The target is a DUF4259 domain-containing protein from Corynebacterium.

Target sequence: MGTWDIGPFDNDPAVDAVAALADGSFCMDQFRFDCGRGPLGTDEAESVIALAAVLNGYVPSKALAPALHFPFTLDDRRWIRRRASQALRPGSSELYDLWENAGELDTWLAETKKYVA

Starting antibody Fv, numbered sequentially along each chain: VH: EVQLQQSGTVLARPGASVKMSCEASGYEFVFPLFHWVKQRPGQGLEWIGAIIAQFDDPSYIQKFKGKAKLTAVTSTTSVYMELSSLTNEDSAVYYCTLLELIENTMYWGQGTLVTVSA VL: EIVLTQSPVTLSVTPGDSVSLSCRASRDISDNLHWFQQTSHESPRLLIKYASTLESGIPSRFSGSGSGTDFTLSINSVETEDFGMYFCQQFKILPYTFGGGTKLEIK

Predicted structure:
């Protein structure tokens, strides 16, 4: 399972996270615990970017529209936005390094910011 | 600034249908989420349903399934609600609302008065 | 569905008084509650979001508190423009629901 394009929903962690929002099974406390306080792993960064995109009203399909109604608390929303922003900075996530090493960093940053800004 | 402009007052006969509109301006999100709310004279607020405009994908509470039909145009700035088989219980002010998700702000239209009389 | 019970139904005050309005939910809704004001000729206006966050442009005499099932809207030094209806709304579980309202009226 992996990543097939540069968009915020073009990877397995993003699809899985949004599906969990849509069916109500997403556990925010567990996700925050798994992310910890340090730099994000690749899957964690992909997931939190997808969550931030959902907070901004984006979903990958009509079938996943129920994700838009997931009842985050205000603190959870603030945490998601902060961690997604961190994923887009140097030294803050493995995902940043992966796109930089692929030679597509600027394209990925420009595209991702449309959804999470 | 975000504004929601709703269509004007409707006078209707029992059994007819009415279609009302809500147009957002000053709002540039890809998937605006609109809600509709009913308020009968001297009564509280009652949520009807929601539509994700760009998907034209409505949801309703059970009471309004078959009574209300929500639609959207592909431009994502206008949504519509049609009420069918009107009765006196449908006489109310109907509000459209928009949840702006970045600032967690909720905007209300000015309301559309529907009066059903024989 | 989640029932929101507002009290008192009517609150009669003199301008300058400070007041508190209650909203109680039948189930835990965490902080997923908004407060709205509705004057007699207008649509509802958002005052407080997420139980305690003051909406931009709302006077600081309004404040909100609570979490879970018990919520309070406070108005410090009521002004003449504050008279009208106040509603709470939950957005934790569909269908979203409103409280029955509290009427704030001049004594």
């Amino acid at each position: 399972m992996g990543t097939w394009d540069i968009g915020p929903f073009d990877n397995d962690p993003a699809v899985d996270a949004v599906a969990a929002l849509a069916d109500g099974s997403f556990c925010m406390d567990q996700f925050r615990f798994d992310c910890g306080r340090g730099p994000l792993g690749t899957d964690e960064a992909e997931s939190v970017i997808a969550l931030a995109a959902v907070l901004n009203g984006y979903v990958p399909s009509k079938a996943l529209a129920p994700a838009l109604h997931f009842p985050f608390t205000l603190d959870d929303r603030r945490w998601i936005r902060r961690r997604a922003s961190q994923a887009l900075r140097p030294g803050s996530s493995e995902l940043y390094d992966l796109w930089e090493n692929a030679g597509e960093l600027d394209t990925w940053l420009a595209e991702t910011k449309k959804y999470v800004a | 600034e975000v504004q929601l402009q709703q269509s004007g007052t409707v006078l209707a006969r029992p059994g007819a249908s009415v279609k009302m509109s809500c147009e957002a301006s000053g709002y540039e999100f890809v998937f605006p989420l609109f809600h509709w709310v009913k308020q009968r004279p001297g009564q509280g607020l009652e949520w009807i349903g929601a539509i994700i405009a760009q998907f034209d994908d409505p949801s309703y509470i059970q009471k309004f399934k078959g009574k209300a039909k929500l639609t959207a145009v592909t431009s994502t700035t206008s949504v519509y609600m049609e009420l069918s088989s009107l009765t006196n219980e449908d006489s109310a002010v109907y509000y459209c609302t928009l949840l702006e998700l970045i600032e967690n702000t909720m905007y209300w239209g000015q309301g559309t008065l529907v009066t059903v009389s024989a | 569905e989640i029932v929101l019970t507002q009290s008192p139904v009517t609150l009669s005050v003199t301008p300058g008084d400070s007041v508190s309005l209650s909203c109680r939910a039948s189930r835990d809704i965490s902080d997923n509650l908004h407060w709205f004001q509705q004057t007699s000729h207008e649509s509802p206006r958002l005052l407080i979001k997420y139980a305690s966050t003051l909406e931009s442009g709302i006077p600081s005499r309004f404040s909100g508190s609570g979490s879970g099932t018990d919520f309070t809207l406070s108005i410090n030094s009521v002004e003449t423009e504050d008279f009208g209806m106040y509603f709470c709304q939950q957005f934790k579980i569909l269908p979203y629901t409103f409280g029955g309202g509290t009427k704030l009226e001049i004594k």

Every effect reported here rests on how a structure prediction model scores the interface, so structures and outcomes alike are computed, not measured.

## Mutant 1

Q: What happens on changing VH/VL pair's VL tyrosine 50 to histidine?

A: The mutant ranks far lower than the starting design, which remains the reference. VL Tyr50 lies against target Thr73, Leu74 and Arg77, whereas the histidine version cannot be placed reliably. The smaller, more polar ring probably covers this patch less well.

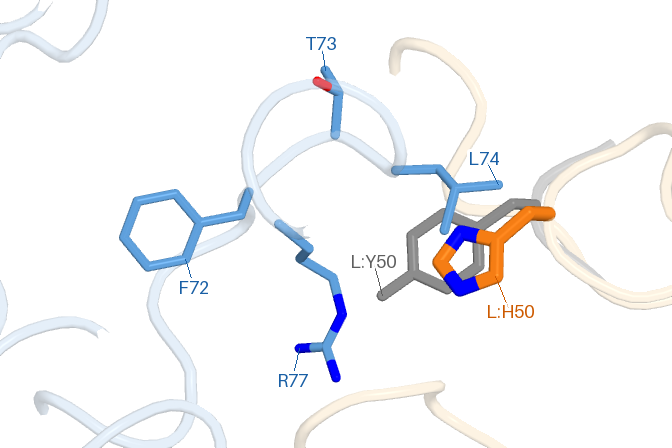
VL tyrosine 50 (gray) to histidine (orange), overlaid on the reference pose, with target Phe72, Thr73, Leu74 and Arg77 in blue. Here and below, any dashes link polar atoms that lie close in one sampled model; the description keeps to bonds found in a majority of the models.

## Mutant 2

Q: How does VH phenylalanine 55 to tyrosine fare?

A: It ranks lower and is dropped. VH Phe55 rests on target Val59, Ser61 and Lys62. Tyrosine adds only a hydroxyl, but the mutant's position on the target is uncertain, so contacts cannot explain the setback.

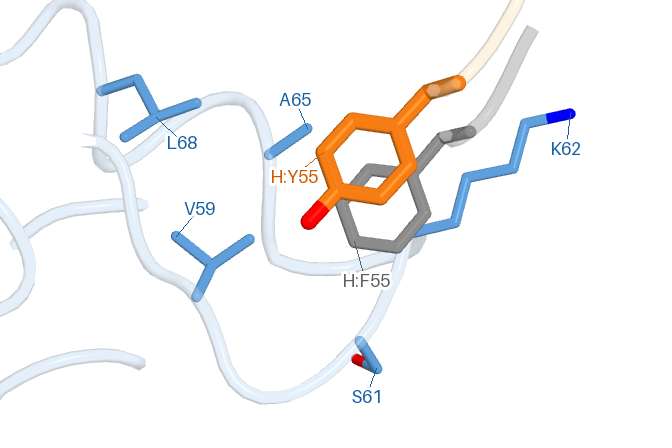
VH phenylalanine 55 to tyrosine, with target Val59, Ser61 and Lys62.

## Mutant 3

Q: What comes of combining VH isoleucine 52 to valine, VL aspartate 31 to glycine, VL asparagine 32 to histidine and VL phenylalanine 91 to tyrosine?

A: The combination ranks far lower, and the reference stands. There, VL Asp31 and Asn32 hydrogen-bond to the target backbone at Leu74 and Phe72 respectively, VH Ile52 meets target Ala65 and Leu68, and VL Phe91 grazes target Pro71. The mutant yields no dependable complex. Glycine cannot make the aspartate's side-chain bond, which may contribute, but no mutation is tested separately.

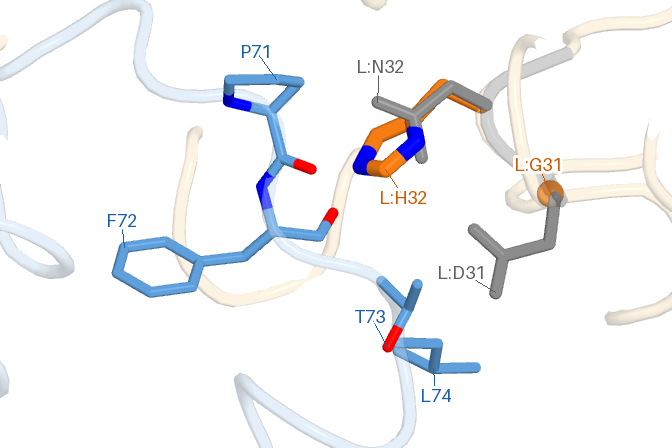
VL asparagine 32 to histidine and aspartate 31 to glycine, overlaid on the reference pose beside target Pro71 through Leu74.

## Mutant 4

Q: What is the effect of VH isoleucine 102 to arginine?

A: This mutant ranks higher and becomes the reference. In CDR-H3, VH Ile102 only brushes target Asn56 and Arg81, while the arginine settles against Asn56. A long, flexible side chain with a polar tip plausibly suits this polar spot better than a branched hydrocarbon.

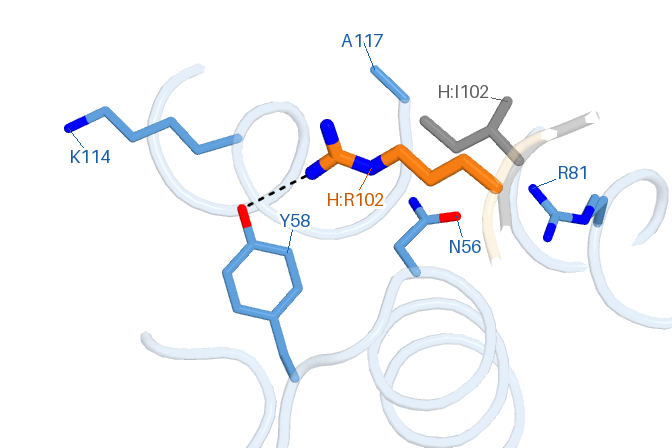
VH isoleucine 102 to arginine, with target Asn56, Tyr58, Arg81 and Ala117.

## Mutant 5

Q: What about VH phenylalanine 31 to tyrosine, VH leucine 101 to valine, VH arginine 102 to asparagine and VL leucine 94 to phenylalanine?

A: Together they rank far lower, and none is kept. VH Tyr31 gains a hydrogen bond to the backbone of target Val59, VH Val101 reaches target Leu55, and VH Asn102 trades contact with target Asn56 for bonds to Arg81. However, VL Phe94 loses the leucine's contact with target His69, and VH Phe55 leaves target Val59. The lost packing may outweigh the new bonds.

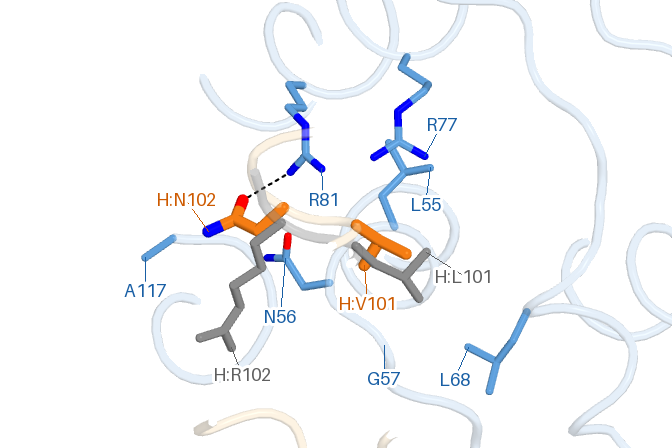
VH arginine 102 to asparagine and leucine 101 to valine, with target Leu55, Asn56, Arg77 and Arg81.

## Mutant 6

Q: Where do VH valine 30 to alanine, VH isoleucine 52 to leucine, VL leucine 94 to methionine and VL tyrosine 96 to leucine leave the design?

A: It ranks far lower, so the reference is unchanged. Beforehand, VH Val30 sits against target Tyr58 and VL Leu94 against target His69, while VH Ile52 and VL Tyr96 skim target Ala65 and His69 respectively. Reshaping these small contacts together may spoil the fit, though without a trustworthy pose the cause stays open.

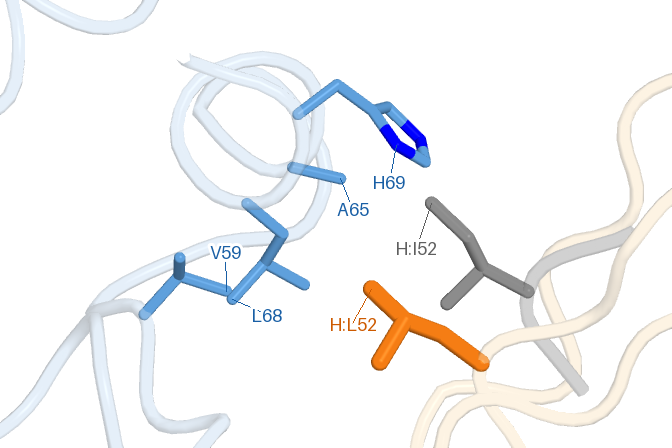
VH isoleucine 52 to leucine, with target Val59, Ala65, Leu68 and His69.

## Mutant 7

Q: How does the design respond to VL asparagine 32 to tryptophan?

A: Its rank is far lower, and asparagine stays. VL Asn32, in CDR-L1, hydrogen-bonds to the backbone of target Phe72, but with tryptophan no convincing complex emerges. The double ring is probably too bulky so close to the target's main chain.

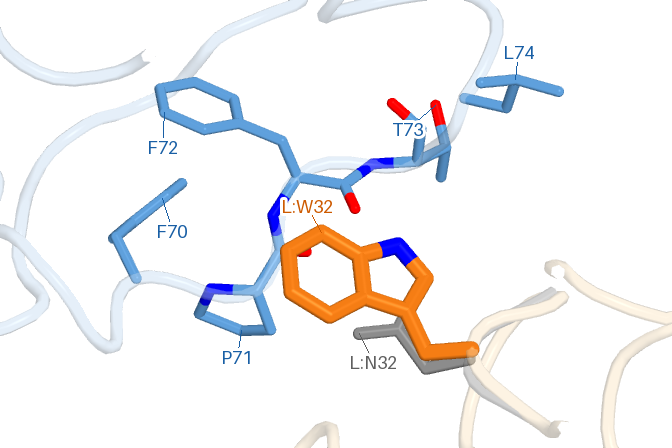
VL asparagine 32 to tryptophan, overlaid on the reference pose near target Pro71, Phe72 and Thr73.

## Mutant 8

Q: What follows from VH leucine 33 to tyrosine, VH isoleucine 52 to phenylalanine, VL aspartate 31 to serine and VL tyrosine 50 to valine?

A: The set ranks far lower and is discarded. In the reference, VH Leu33 meets target His69, VH Ile52 grazes target Ala65, and the two VL residues cover target Thr73, Leu74 and Arg77. The mutant has no reliable placement. Larger VH rings may crowd one helix while shorter VL side chains uncover another, but these effects cannot be separated.

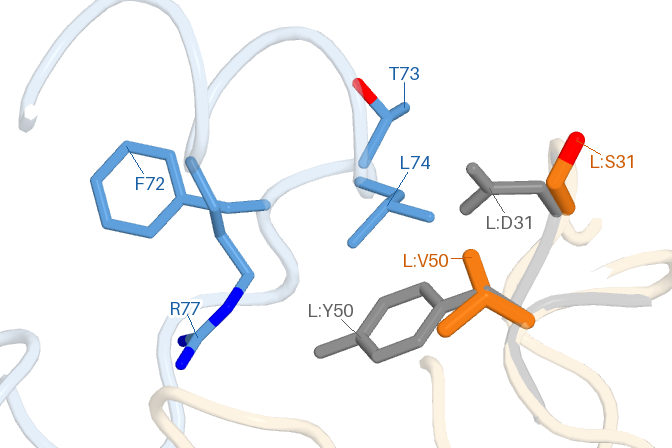
VL tyrosine 50 to valine and aspartate 31 to serine, overlaid on the reference pose with target Thr73, Leu74 and Arg77.

## Mutant 9

Q: How do VH phenylalanine 55 to tryptophan, VH asparagine 104 to phenylalanine, VL threonine 53 to arginine and VL tyrosine 96 to glycine perform together?

A: They rank far lower and are not retained. VH Phe55 spans target Val59, Ser61, Lys62 and Ala65 in the reference, where the other three make only glancing contact. An arginine at VL 53 might be repelled by nearby target Arg78, but the mutant's pose is too uncertain to assign a cause.

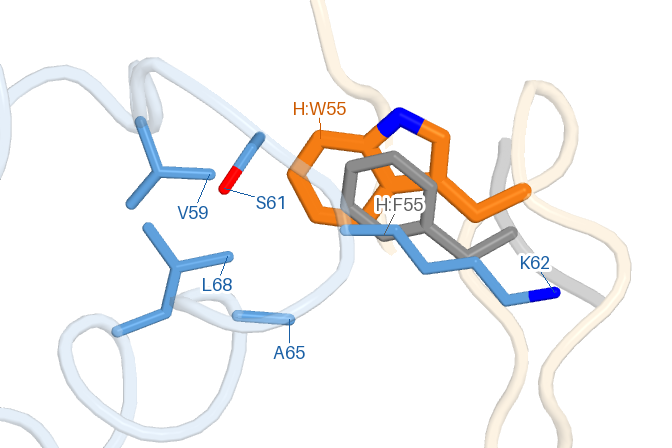
VH phenylalanine 55 to tryptophan, with target Val59, Ser61, Lys62 and Ala65.

## Mutant 10

Q: What results from pairing VL asparagine 32 to leucine with VL threonine 53 to valine?

A: The pair ranks higher, and both join VH Arg102 in the reference. VL Leu32 gives up the backbone bond to target Phe72 and leans on Pro71 instead. VL Val53, like the threonine, only skims target Leu74 and Arg78, and elsewhere VH Leu101 gains contact with target Gly57. Nonpolar packing against the proline ring may compensate for the lost bond, though neither mutation can be credited alone.

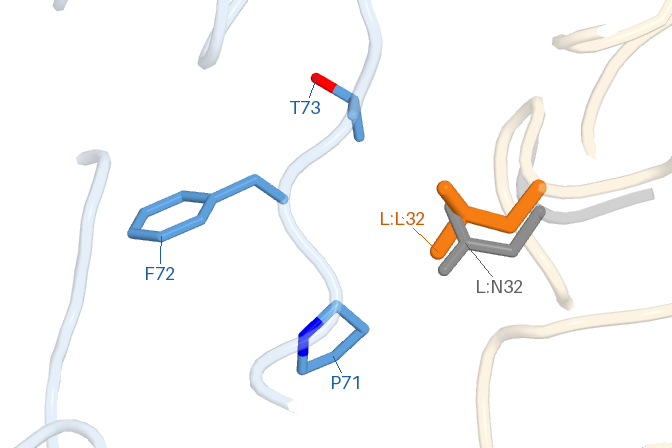
VL asparagine 32 to leucine, with target Pro71, Phe72 and Thr73.

## Mutant 11

Q: What do VH leucine 101 to glycine and VH arginine 102 to lysine do?

A: The mutant ranks lower, so neither carries forward. VH Lys102 reproduces the arginine's current contacts with target Asn56, Arg77, Arg81 and Ala117. VH Gly101, however, loses the packing against target Gly57 and the bond from its own backbone to target Arg77, while VH Val30 and Phe31 part from target Tyr58. Despite some new CDR-H1 contacts, this suggests that glycine's flexibility and missing side chain loosen the region.

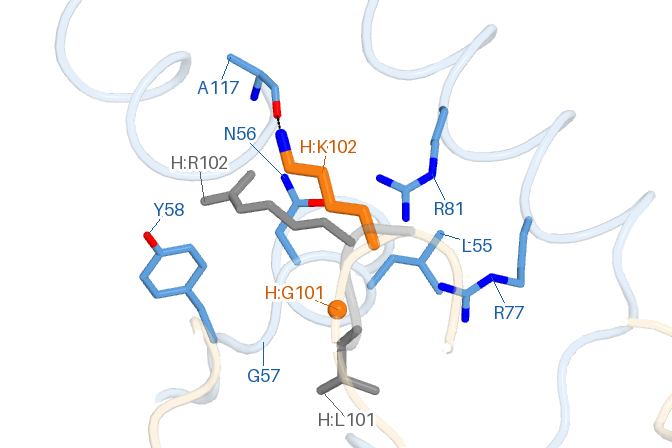
VH arginine 102 to lysine and leucine 101 to glycine, with target Asn56, Gly57, Arg77 and Arg81.

## Mutant 12

Q: What about VH alanine 53 to proline, VH phenylalanine 55 to tyrosine, VH proline 58 to threonine and VH asparagine 104 to methionine?

A: This combination ranks higher, and all four enter the reference. VH Tyr55 keeps the phenylalanine's packing, extends to target Leu68 and hydrogen-bonds to the backbone of target Val59, although a backbone bond to target Lys62 disappears. VH Asp57 gains target Ala65, while CDR-H3 loses target Gly57 and Ala117. VH Pro53 and Thr58 make no lasting contact, and VH Met104 merely brushes target Arg77.

The same tyrosine ranks lower alone in mutant 2, so context matters. Relocating a proline within CDR-H2 might orient the ring better, but the other mutations now present could also contribute.

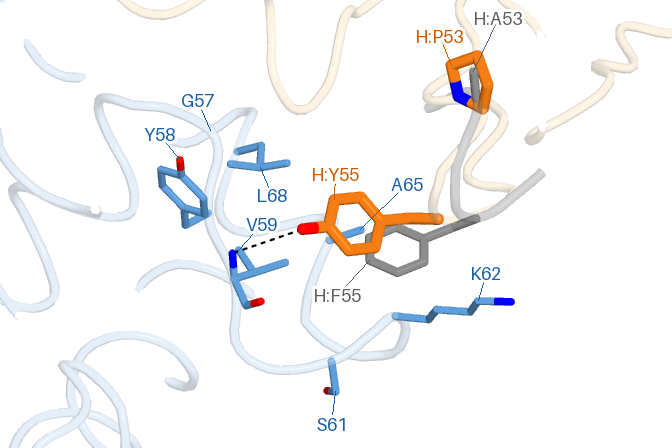
VH phenylalanine 55 to tyrosine and alanine 53 to proline, with target Val59, Lys62, Ala65 and Leu68.

## Mutant 13

Q: How does VH tyrosine 55 to tryptophan fare alongside VL leucine 94 to phenylalanine?

A: The pair ranks lower and is set aside. VH Trp55 retains most of the packing but loses target Leu68 and, lacking the hydroxyl, the Val59 backbone bond. VL Phe94 still meets target His69, yet VL Tyr96 no longer bonds to that histidine, and VH Ile52 also leaves target Leu68. Larger rings may disturb the geometry these bonds need.

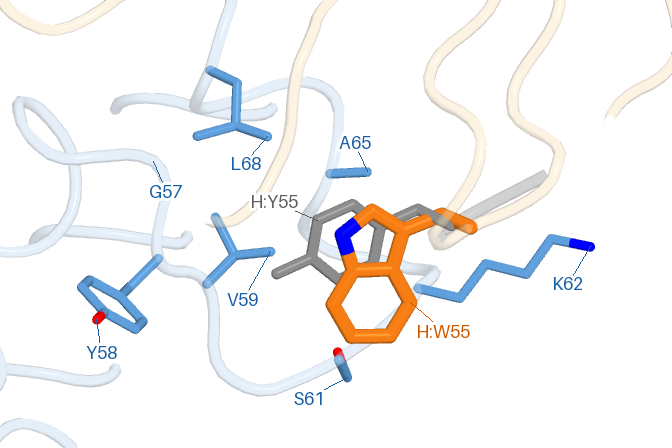
VH tyrosine 55 to tryptophan, with target Val59, Lys62, Ala65 and Leu68.

## Mutant 14

Q: What happens with VH arginine 102 to proline?

A: The design ranks far lower, so arginine remains. VH Pro102 touches target Leu55 instead of Asn56 and keeps a backbone bond to target Arg77 but not Arg81. VH Met104 gains contact with target Arg77, but VH Leu101 loses its bond there and VH Leu33 leaves target His69. Proline's rigid ring likely bends CDR-H3 out of the shape that presents its backbone to both target arginines.

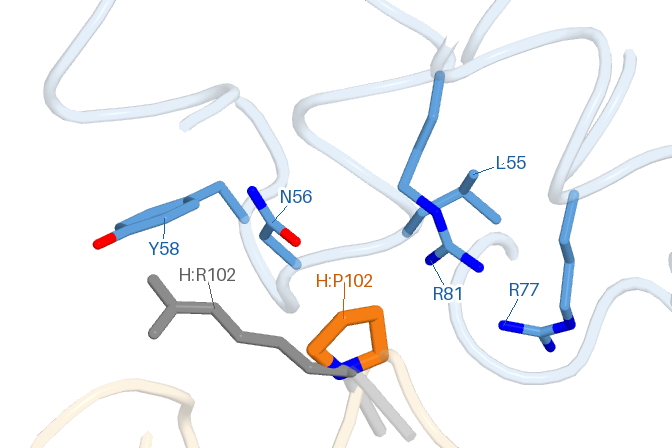
VH arginine 102 to proline, with target Leu55, Asn56, Arg77 and Arg81.

## Mutant 15

Q: What is the outcome of VH tyrosine 55 to glycine with VL lysine 92 to arginine?

A: This mutant ranks far lower, leaving the reference in place. VL Arg92 meets target Pro71 just as lysine does, but VH Gly55 retains only a faint touch on target Lys62. The antibody shifts, with VH Phe31 leaving target Gly57 and Tyr58 and VH Asp57 leaving target Ala65. Removal of the aromatic anchor is the likelier cause, though it is not tested alone.

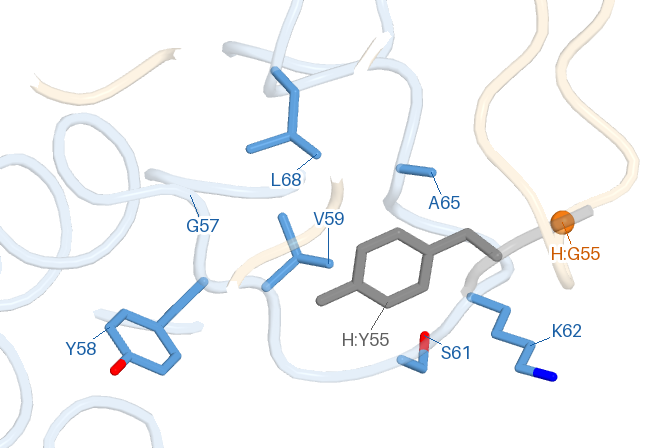
VH tyrosine 55 to glycine, with target Val59, Ser61, Lys62, Ala65 and Leu68.

## The final design

Mutant 12 is the best overall, ranking far higher than the start with a confidently predicted interface. It carries VH Pro53, Tyr55, Thr58, Arg102 and Met104, plus VL Leu32 and Val53.

Final sequence: VH: EVQLQQSGTVLARPGASVKMSCEASGYEFVFPLFHWVKQRPGQGLEWIGAIIPQYDDTSYIQKFKGKAKLTAVTSTTSVYMELSSLTNEDSAVYYCTLLELREMTMYWGQGTLVTVSA VL: EIVLTQSPVTLSVTPGDSVSLSCRASRDISDLLHWFQQTSHESPRLLIKYASVLESGIPSRFSGSGSGTDFTLSINSVETEDFGMYFCQQFKILPYTFGGGTKLEIK

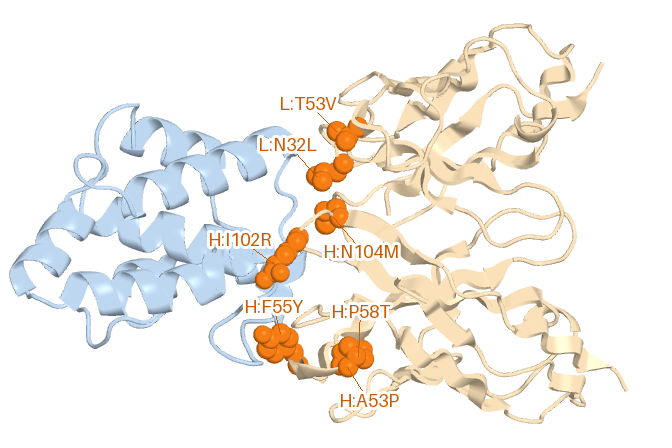
The final complex, with the target pale blue, the antibody pale orange and side chains that differ from the start as orange spheres.

Q: What does this target want from a binder?

A: The predictions favor an aromatic ring at VH 55 against the target stretch from Val59 to Leu68, with tyrosine bonding to the backbone in the final CDR-H2 setting. They also favor leucine at VH 101 and a long polar side chain, arginine, at VH 102, in a loop whose backbone engages target Arg77 and Arg81. VH Val30 and Phe31 supply nonpolar cover for target Tyr58, and VH Leu33, VL Leu94 and VL Tyr96 surround target His69.

Along target Pro71 to Arg77, the preferred partners are aspartate at VL 31 for a backbone bond, a medium-sized nonpolar residue at VL 32 and tyrosine at VL 50.

Single mutations argue against histidine at VL 50, tryptophan at VL 32 and proline at VH 102. Combined mutations warn, less directly, against glycine at VH 55 or 101, tryptophan at VH 55 and phenylalanine at VL 94.